Designing a nanobody against a DUF1735 domain-containing protein from Bacteroidaceae

Target sequence: MKNFKVITYIILMIAFSFSFSSCEKHDDIHYHSDCDIISIMVRANSPEDGTTYDGVISENGNITFELPAKVKLSELYITANLPVAAFAYPSLTGAKDLSTPFKLTIVAGDGTQKEYTLIAKHPNN

Starting nanobody, numbered sequentially along its chain: EVQLVESGGGLVQTGDSLRLSCAASGSLTSKYTMAWFRQAPGKQRELVARVDDDGDISYADFAKVRFTISRDTAKQTVYLQMSSLRPEDTAVYYCAVVDDNRLYWGQGTQVTVSS

The predicted pose of the binder on its target:
């Protein structure tokens, strides 16, 4: 007896695999409209302390930095890894004051925009 | 309200130069970014060049050699000097301003480069 059902399952598995492969092909990449921050960190203002602190990016656009109590929130240096052709407003050059929430707008290469709020805080106590 | 008016577009030949201007009317803060974008027929809009709110300048790869962006802050005006124009540069060129985390667009000016 021919195993027609087994051949059918193999064909479906192959077609499913092709679907996955097709989903990963990105010849027309979306970087022109991509505003998603890839990674972001801050560095303290002390030249003796090169420690960086990663931001936790939430789906609502809040980015939280938890910093030791010794770190001054009013003088932080921000580095962001952005999609190709995207840029930040305001410019991230120089020290920034994150003692209050800091608004950051990312403009993609096609002009699409996304707003983030940077929130730096010390642990409780 | 901020309004942007582009000028300087037109029909030119391959190898020609053009200077685009964009004047912003209305009140801007002291910290604004000005940029040029372009959109060719059937293509996505793309950044050409920008001058950031701190004065730093950046170009798309295709623009680095042939285009120069500059700004007159007293007039709230941005310029794009385009040299050695090619048919591939045919597009609507848009001025953009980012001020107080808001993005403003001009209506665009057509640049057409014939062979």
């Amino acid at each position: 007896m021919k195993n027609f059902k087994v051949i059918t399952y193999i064909i479906l598995m192959i077609a499913f695999s092709f679907s996955f492969s097709s989903c990963e092909k990105h010849d027309d990449i979306h970087y022109h409209s991509d505003c998603d921050i890839i990674s972001i960190m801050v560095r303290a203002n002390s030249p003796e302390d090169g420690t960086t602190y990663d931001g936790v990016i939430s789906e609502n656009g809040n980015i939280t930095f938890e910093l030791p109590a010794k770190v001054k929130l009013s003088e932080l240096y921000i580095t962001a890894n952005l999609p190709v052709a995207a840029f930040a407003y305001p410019s991230l050059t120089g020290a920034k004051d994150l003692s209050t929430p800091f608004k950051l707008t990312i403009v993609a290469g096609d002009g699409t925009q996304k707003e983030y709020t940077l929130i730096a805080k010390h642990p409780n106590n | 309200e901020v309004q942007l008016v582009e000028s300087g577009g037109g029909l030119v030949q391959t190898g020609d130069s053009l200077r685009l201007s964009c004047a912003a009317s209305g009140s801007l803060t002291s910290k604004y970014t000005m940029a040029w974008f372009r959109q060719a027929p059937g293509k996505q809009r793309e950044l050409v060049a920008r001058v950031d709110d701190d004065g730093d300048i950046s170009y798309a790869d295709f623009a680095k050699v042939r285009f120069t962006i500059s700004r007159d802050t007293a007039k709230q005006t941005v310029y794009l000097q385009m040299s050695s124009l090619r048919p591939e540069d045919t597009a609507v060129y848009y001025c953009a301003v980012v001020d107080d985390n808001r993005l403003y667009w001009g209506q665009g000016t057509q640049v057409t480069v014939s062979s």

All structures and binding effects here were predicted by computation, and experiments might show something different.

1. T29F+L103R was predicted to bind far worse than the starting design, which remained the template (the best design so far). Binder T29 in CDR1 had only grazed target Y89, while L103 in CDR3 had rested against target Q113. The variant could not be placed reliably on the target, and the effects of the added ring and the added charge could not be separated.

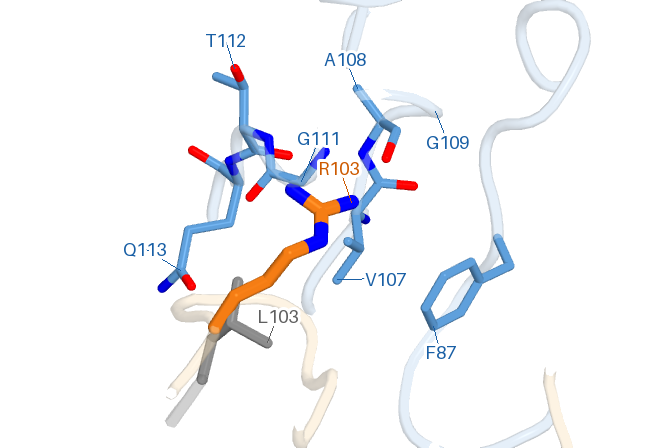
L103R laid onto the template's pose near target G111 and Q113, with the old side chain gray, the new one orange and target residues blue. Here and below, any dashes link polar atoms that lie close in one sampled model; only those that persist from model to model count as bonds in the text.

2. With D53Y+N101Y, computed binding went down sharply. In CDR2, D53 had lain against target Y89, P90 and S91 and hydrogen-bonded to the S91 backbone. In CDR3, N101 had touched target Y89 and K103 and hydrogen-bonded to T105. Either tyrosine may have been too bulky to replace a compact polar group, and no convincing complex emerged.

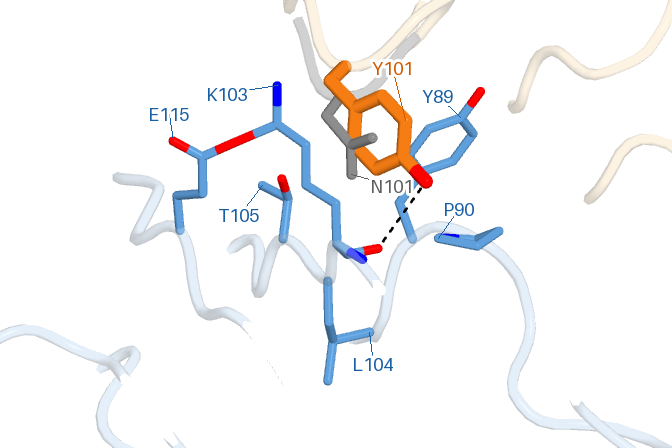
N101Y beside target Y89, K103 and T105.

3. D54G+V98R was expected to reduce affinity greatly. Glycine removed the CDR2 side chain that had hydrogen-bonded to target S91 and T93. Arginine put a long, charged group where V98 in CDR3 had met the rings of target F87 and Y89, plausibly a poor match for that aromatic surface. The binding mode became uncertain, and neither mutation could be singled out.

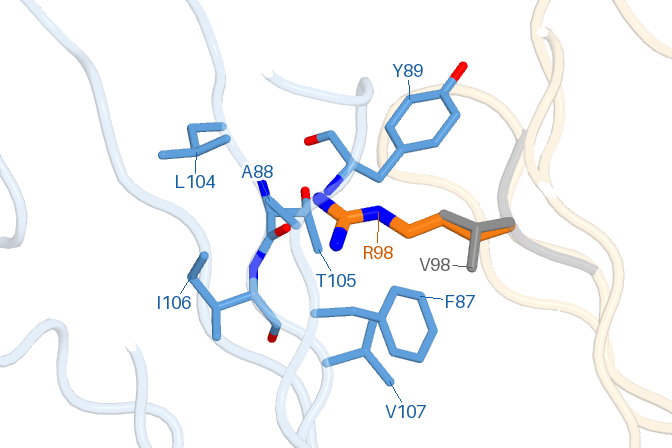
V98R laid onto the template's pose near target F87 and Y89.

4. Y32R was predicted to bind better and became the template. This CDR1 position only brushed target Y89, before and after. Elsewhere, binder Q44 lost its hydrogen bond to target H32, and binder D53 lost contact with Y89, so the contacts did not explain the gain.

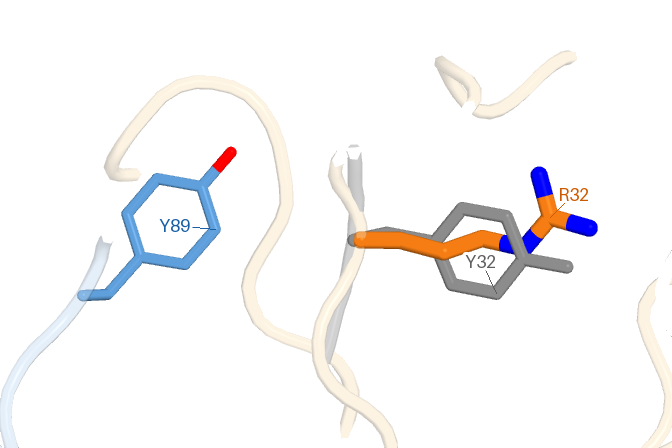
Y32R next to target Y89.

5. The predicted effect of D54L+D56K was strongly negative. Leucine could not make the side-chain hydrogen bonds that D54 had formed with target S91 and T93, and lysine reversed the charge of a CDR2 residue at the fringe of T93. With no dependable model of the complex, the cause stayed open.

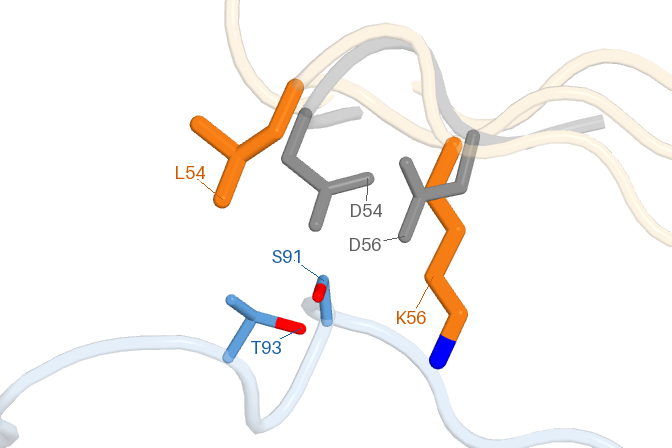
D54L+D56K near target S91 and T93.

6. D53I made computed binding fall steeply. The aspartate had sat against target P90 and S91, hydrogen-bonding to the S91 backbone, and the isoleucine variant found no well-defined position. A branched hydrocarbon probably suited this polar contact poorly, or disturbed the shape of CDR2.

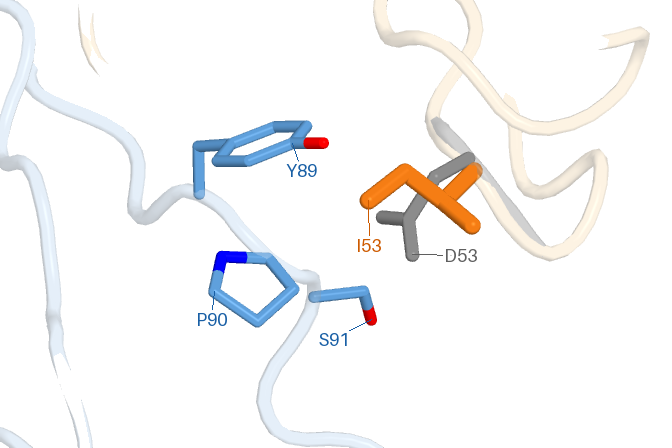
D53I laid onto the template's pose near target Y89, P90 and S91.

7. D54V left predicted binding about the same, and the template was kept. Valine gave up the hydrogen bonds to target S91 and T93 and simply leaned on T93. Binder D53 lost contact with P90, but neighboring D52 gained a hydrogen bond to S91. That replacement may have made the polar group at position 54 dispensable.

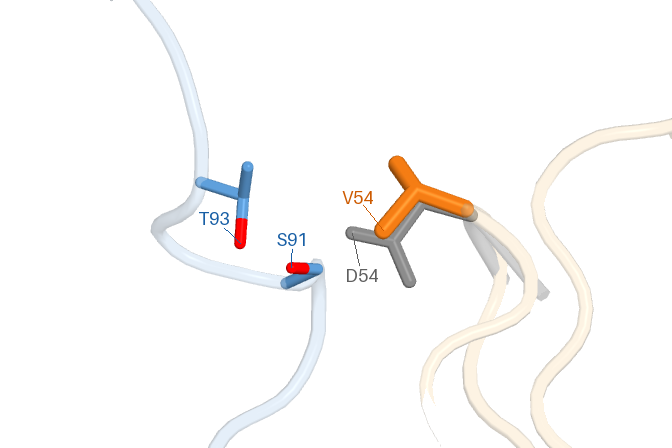
D54V beside target S91 and T93.

8. D100G was predicted to bind much worse. This CDR3 residue had hydrogen-bonded to target Y89 through its backbone, which glycine also has, yet the variant had no reliable placement. The aspartate may have helped hold the loop in shape, whereas glycine allows much more backbone freedom.

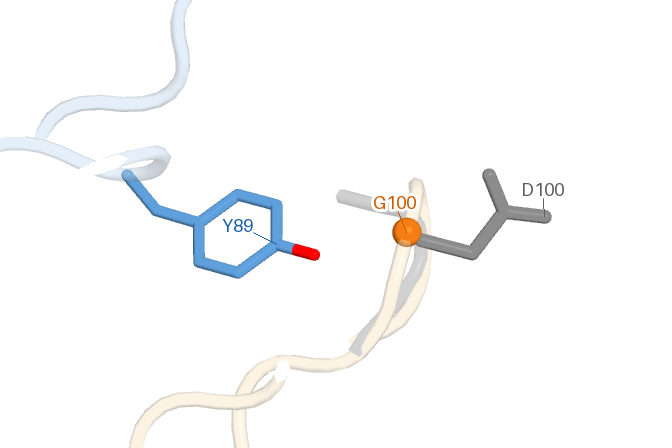
D100G laid onto the template's pose near target Y89.

9. For D54E, the predicted effect was negative. The longer acid touched target S91 and T93 without hydrogen-bonding to either. Binder D52 and D56 took over those bonds and L103 reached target G111, but K31 lost its backbone bond to Y89, and D53 its packing against P90 and S91. Keeping the charge while lengthening the side chain apparently unsettled nearby contacts.

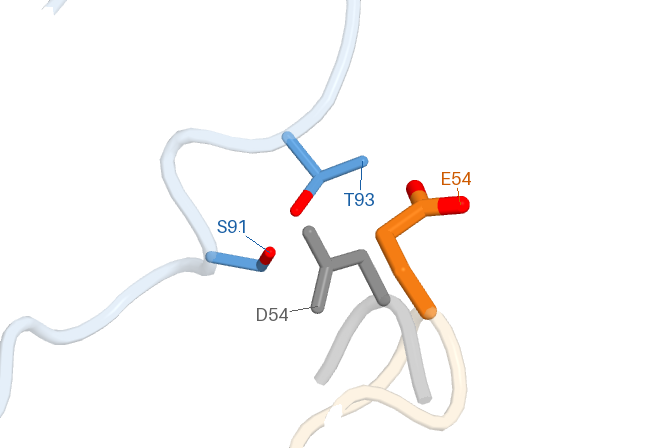
D54E near target S91 and T93, with the old binder laid onto the new pose.

10. N101W was expected to reduce affinity substantially. Tryptophan still lay against target Y89 and K103 but lacked the hydrogen bond to T105. Binder D52 gained a bond to S91, while framework R45 lost its bond to the target D110 backbone and D53 packed less well. The site seemed to need a smaller side chain able to reach the T105 hydroxyl.

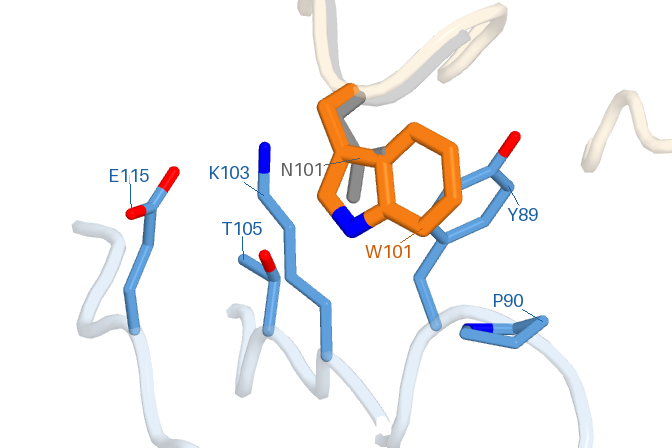
N101W near target Y89, K103 and T105, with the old binder laid onto the new pose.

11. Computed binding dropped markedly with D100S+L103A. Both mutations shortened CDR3 side chains, one at the backbone link to target Y89 and the other at the contact with Q113. The complex could not be modelled with confidence. The result fitted a role for D100 in shaping the loop, although trimming the leucine could also have been responsible.

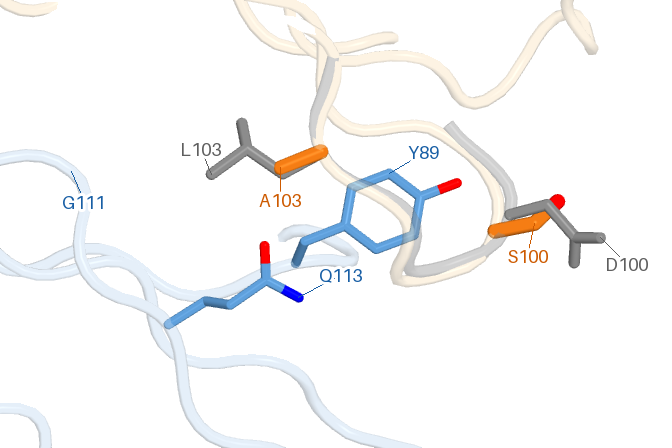
D100S+L103A laid onto the template's pose near target Y89, G111 and Q113.

12. D56N+N101D was predicted to bind far worse. The first mutation neutralized a residue on the edge of target T93. The second kept the size of N101 but removed its ability to donate a side-chain hydrogen bond, which may have mattered at target T105. No trustworthy arrangement was available to check that idea.

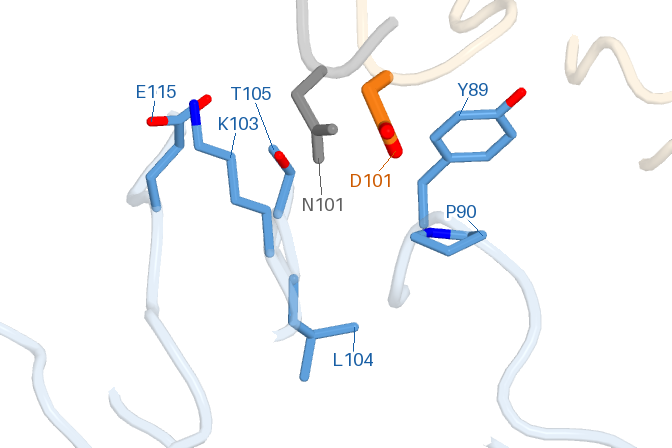
N101D beside target Y89, K103 and T105.

13. R50Q+N101D also had a large negative predicted effect, with no settled binding mode. R50 in CDR2 had lain against target F87, and glutamine offered less reach and no positive charge to face the ring. N101D again altered the partner of T105. Its presence in two poor variants made it suspect, but it was never tested alone.

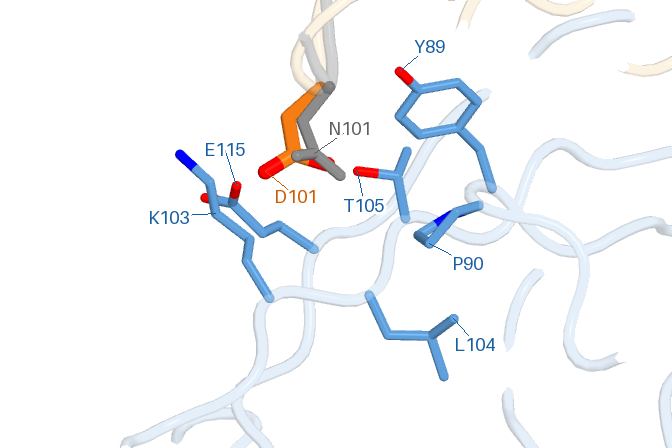
N101D laid onto the template's pose near target Y89, K103 and T105.

14. R32S+L103G was expected to reduce affinity considerably. Serine replaced the favorable arginine near target Y89, and glycine removed the side chain that had met Q113. The nanobody's position became unclear. Each replacement of L103 had now fared badly, though always alongside another mutation.

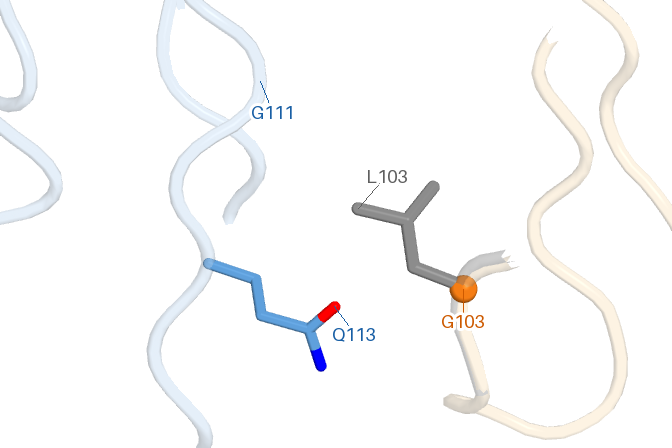
L103G laid onto the template's pose near target G111 and Q113.

15. With D53G, computed binding went far down. Nothing remained of the side chain that had met target P90 and S91, and no credible complex was obtained. Since isoleucine had also fared badly, excess bulk could not be the whole explanation. The aspartate's polarity, or its influence on CDR2 shape, probably mattered.

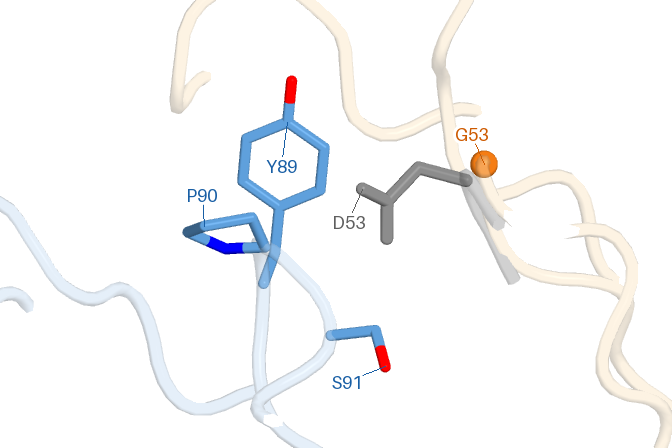
D53G laid onto the template's pose near target Y89, P90 and S91.

16. K31I+R32W was predicted to bind much worse. In CDR1, W32 did settle against target Y89, but I31 had no lasting target contact, where K31 had made a backbone hydrogen bond to Y89. The nanobody shifted, parting framework F37 from target G109 and L103 from Q113. The new aromatic contact apparently could not offset these changes.

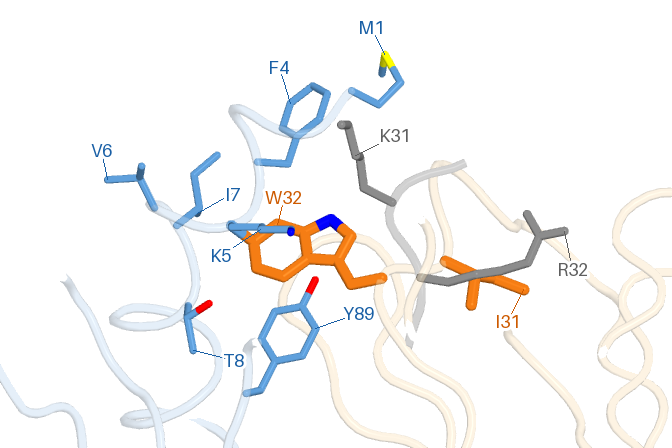
K31I+R32W with target Y89, M1, F4 and I7, the old binder laid onto the new pose.

17. D54V+N101H was expected to enhance affinity and became the template. Histidine kept both the packing against target Y89 and K103 and the hydrogen bond to T105. As the nanobody shifted, V54 touched S91, D52 hydrogen-bonded to it, and L103 traded Q113 for G111. D54V alone had been neutral, which pointed to the histidine or to the combination. A compact ring that can donate a hydrogen bond plausibly suited this partly aromatic, partly polar site.

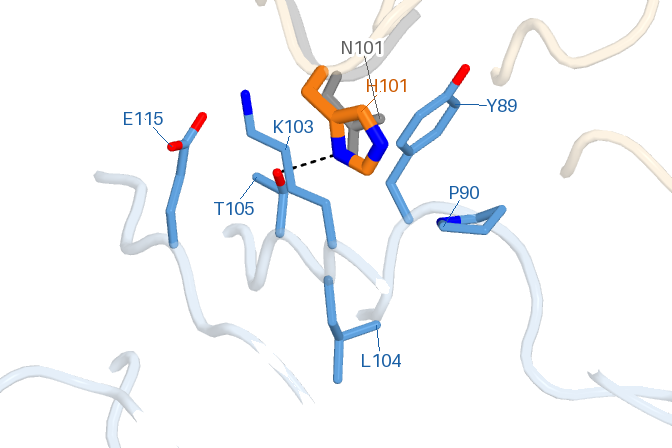
N101H beside target Y89, K103 and T105.

18. Computed binding went up with V54M+S58G, which was carried forward as the template. Methionine spanned target S91 and T93, where valine had touched only S91. Position 58 in CDR2 made no lasting contact in either form. The nanobody moved again: L103 regained Q113, K31 exchanged its backbone bond to Y89 for packing, and D53 lost its P90 contact and S91 hydrogen bond. A flexible, uncharged side chain may have fitted the target loop better, but the glycine could also have contributed.

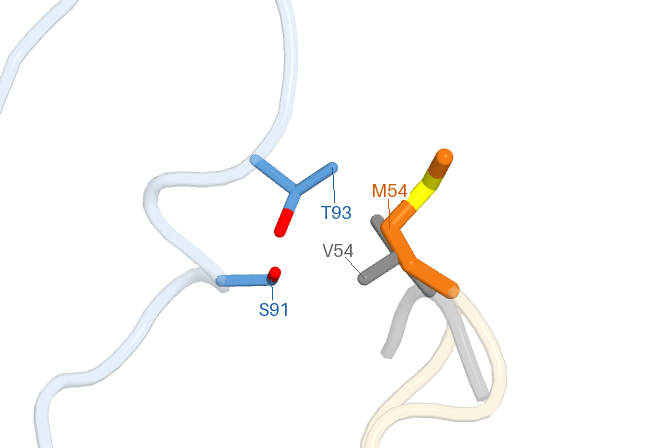
V54M near target S91 and T93, with the old binder laid onto the new pose.

19. The predicted effect of D52M was strongly negative, so the template stood. D52 in CDR2 had both touched and hydrogen-bonded to target S91. Methionine lay against A88 and S91 without that bond, and the binding position shifted. With positions 53 and 54 no longer hydrogen-bonding to S91, D52 had probably become an important polar anchor.

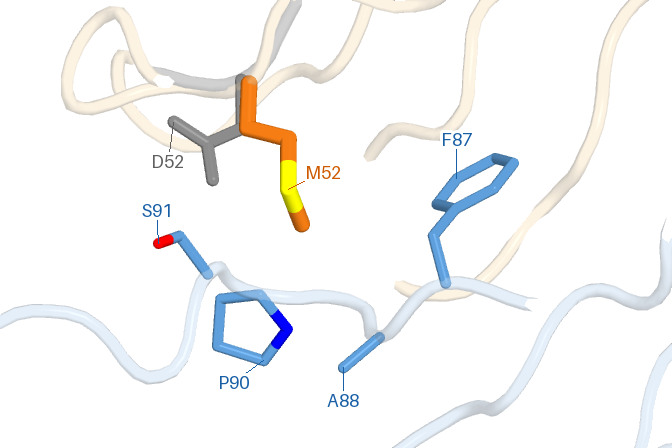
D52M near target A88 and S91, with the old binder laid onto the new pose.

The best design overall was variant 18, carrying Y32R+D54M+S58G+N101H relative to the start. It was predicted to bind far better than the starting nanobody, with a confidently modelled interface.

Final sequence: EVQLVESGGGLVQTGDSLRLSCAASGSLTSKRTMAWFRQAPGKQRELVARVDDMGDIGYADFAKVRFTISRDTAKQTVYLQMSSLRPEDTAVYYCAVVDDHRLYWGQGTQVTVSS

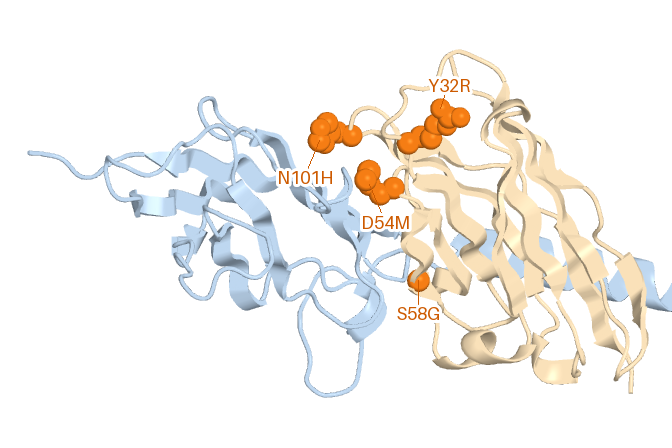
The final complex, with the target pale blue, the binder pale orange and the side chains that differ from the start as orange spheres.

The predictions favored a binder that covered the target's aromatic pair, F87 and Y89. Binder T33, L47, R50 and V98 met F87, while K31, V98, H101 and the D100 backbone met Y89. Beside them, framework F37, L47 and W105, with L103 from CDR3, laid nonpolar side chains over target G109 to G111 and Q113, and L47 added a backbone hydrogen bond to G109. These framework residues were never varied, so their importance was inferred from contacts alone.

At binder position 101, the predictions favored a modestly sized hydrogen-bonding partner for target T105, with histidine in the best design. Along the target's S91 to T93 loop, they favored aspartate at 52 to bond with S91 and allowed an uncharged, flexible residue at 54, while D56 bonded to T93. Arginine was preferred to tyrosine at 32, for reasons the contacts did not reveal.

The predictions argued against tryptophan at 101, glutamate at 54, methionine at 52, glycine at 100, and isoleucine or glycine at 53, although D53 had no evident target contact in the final model. Replacing K31, R50, D56, V98 or L103 also looked risky, but that evidence came only from paired mutations.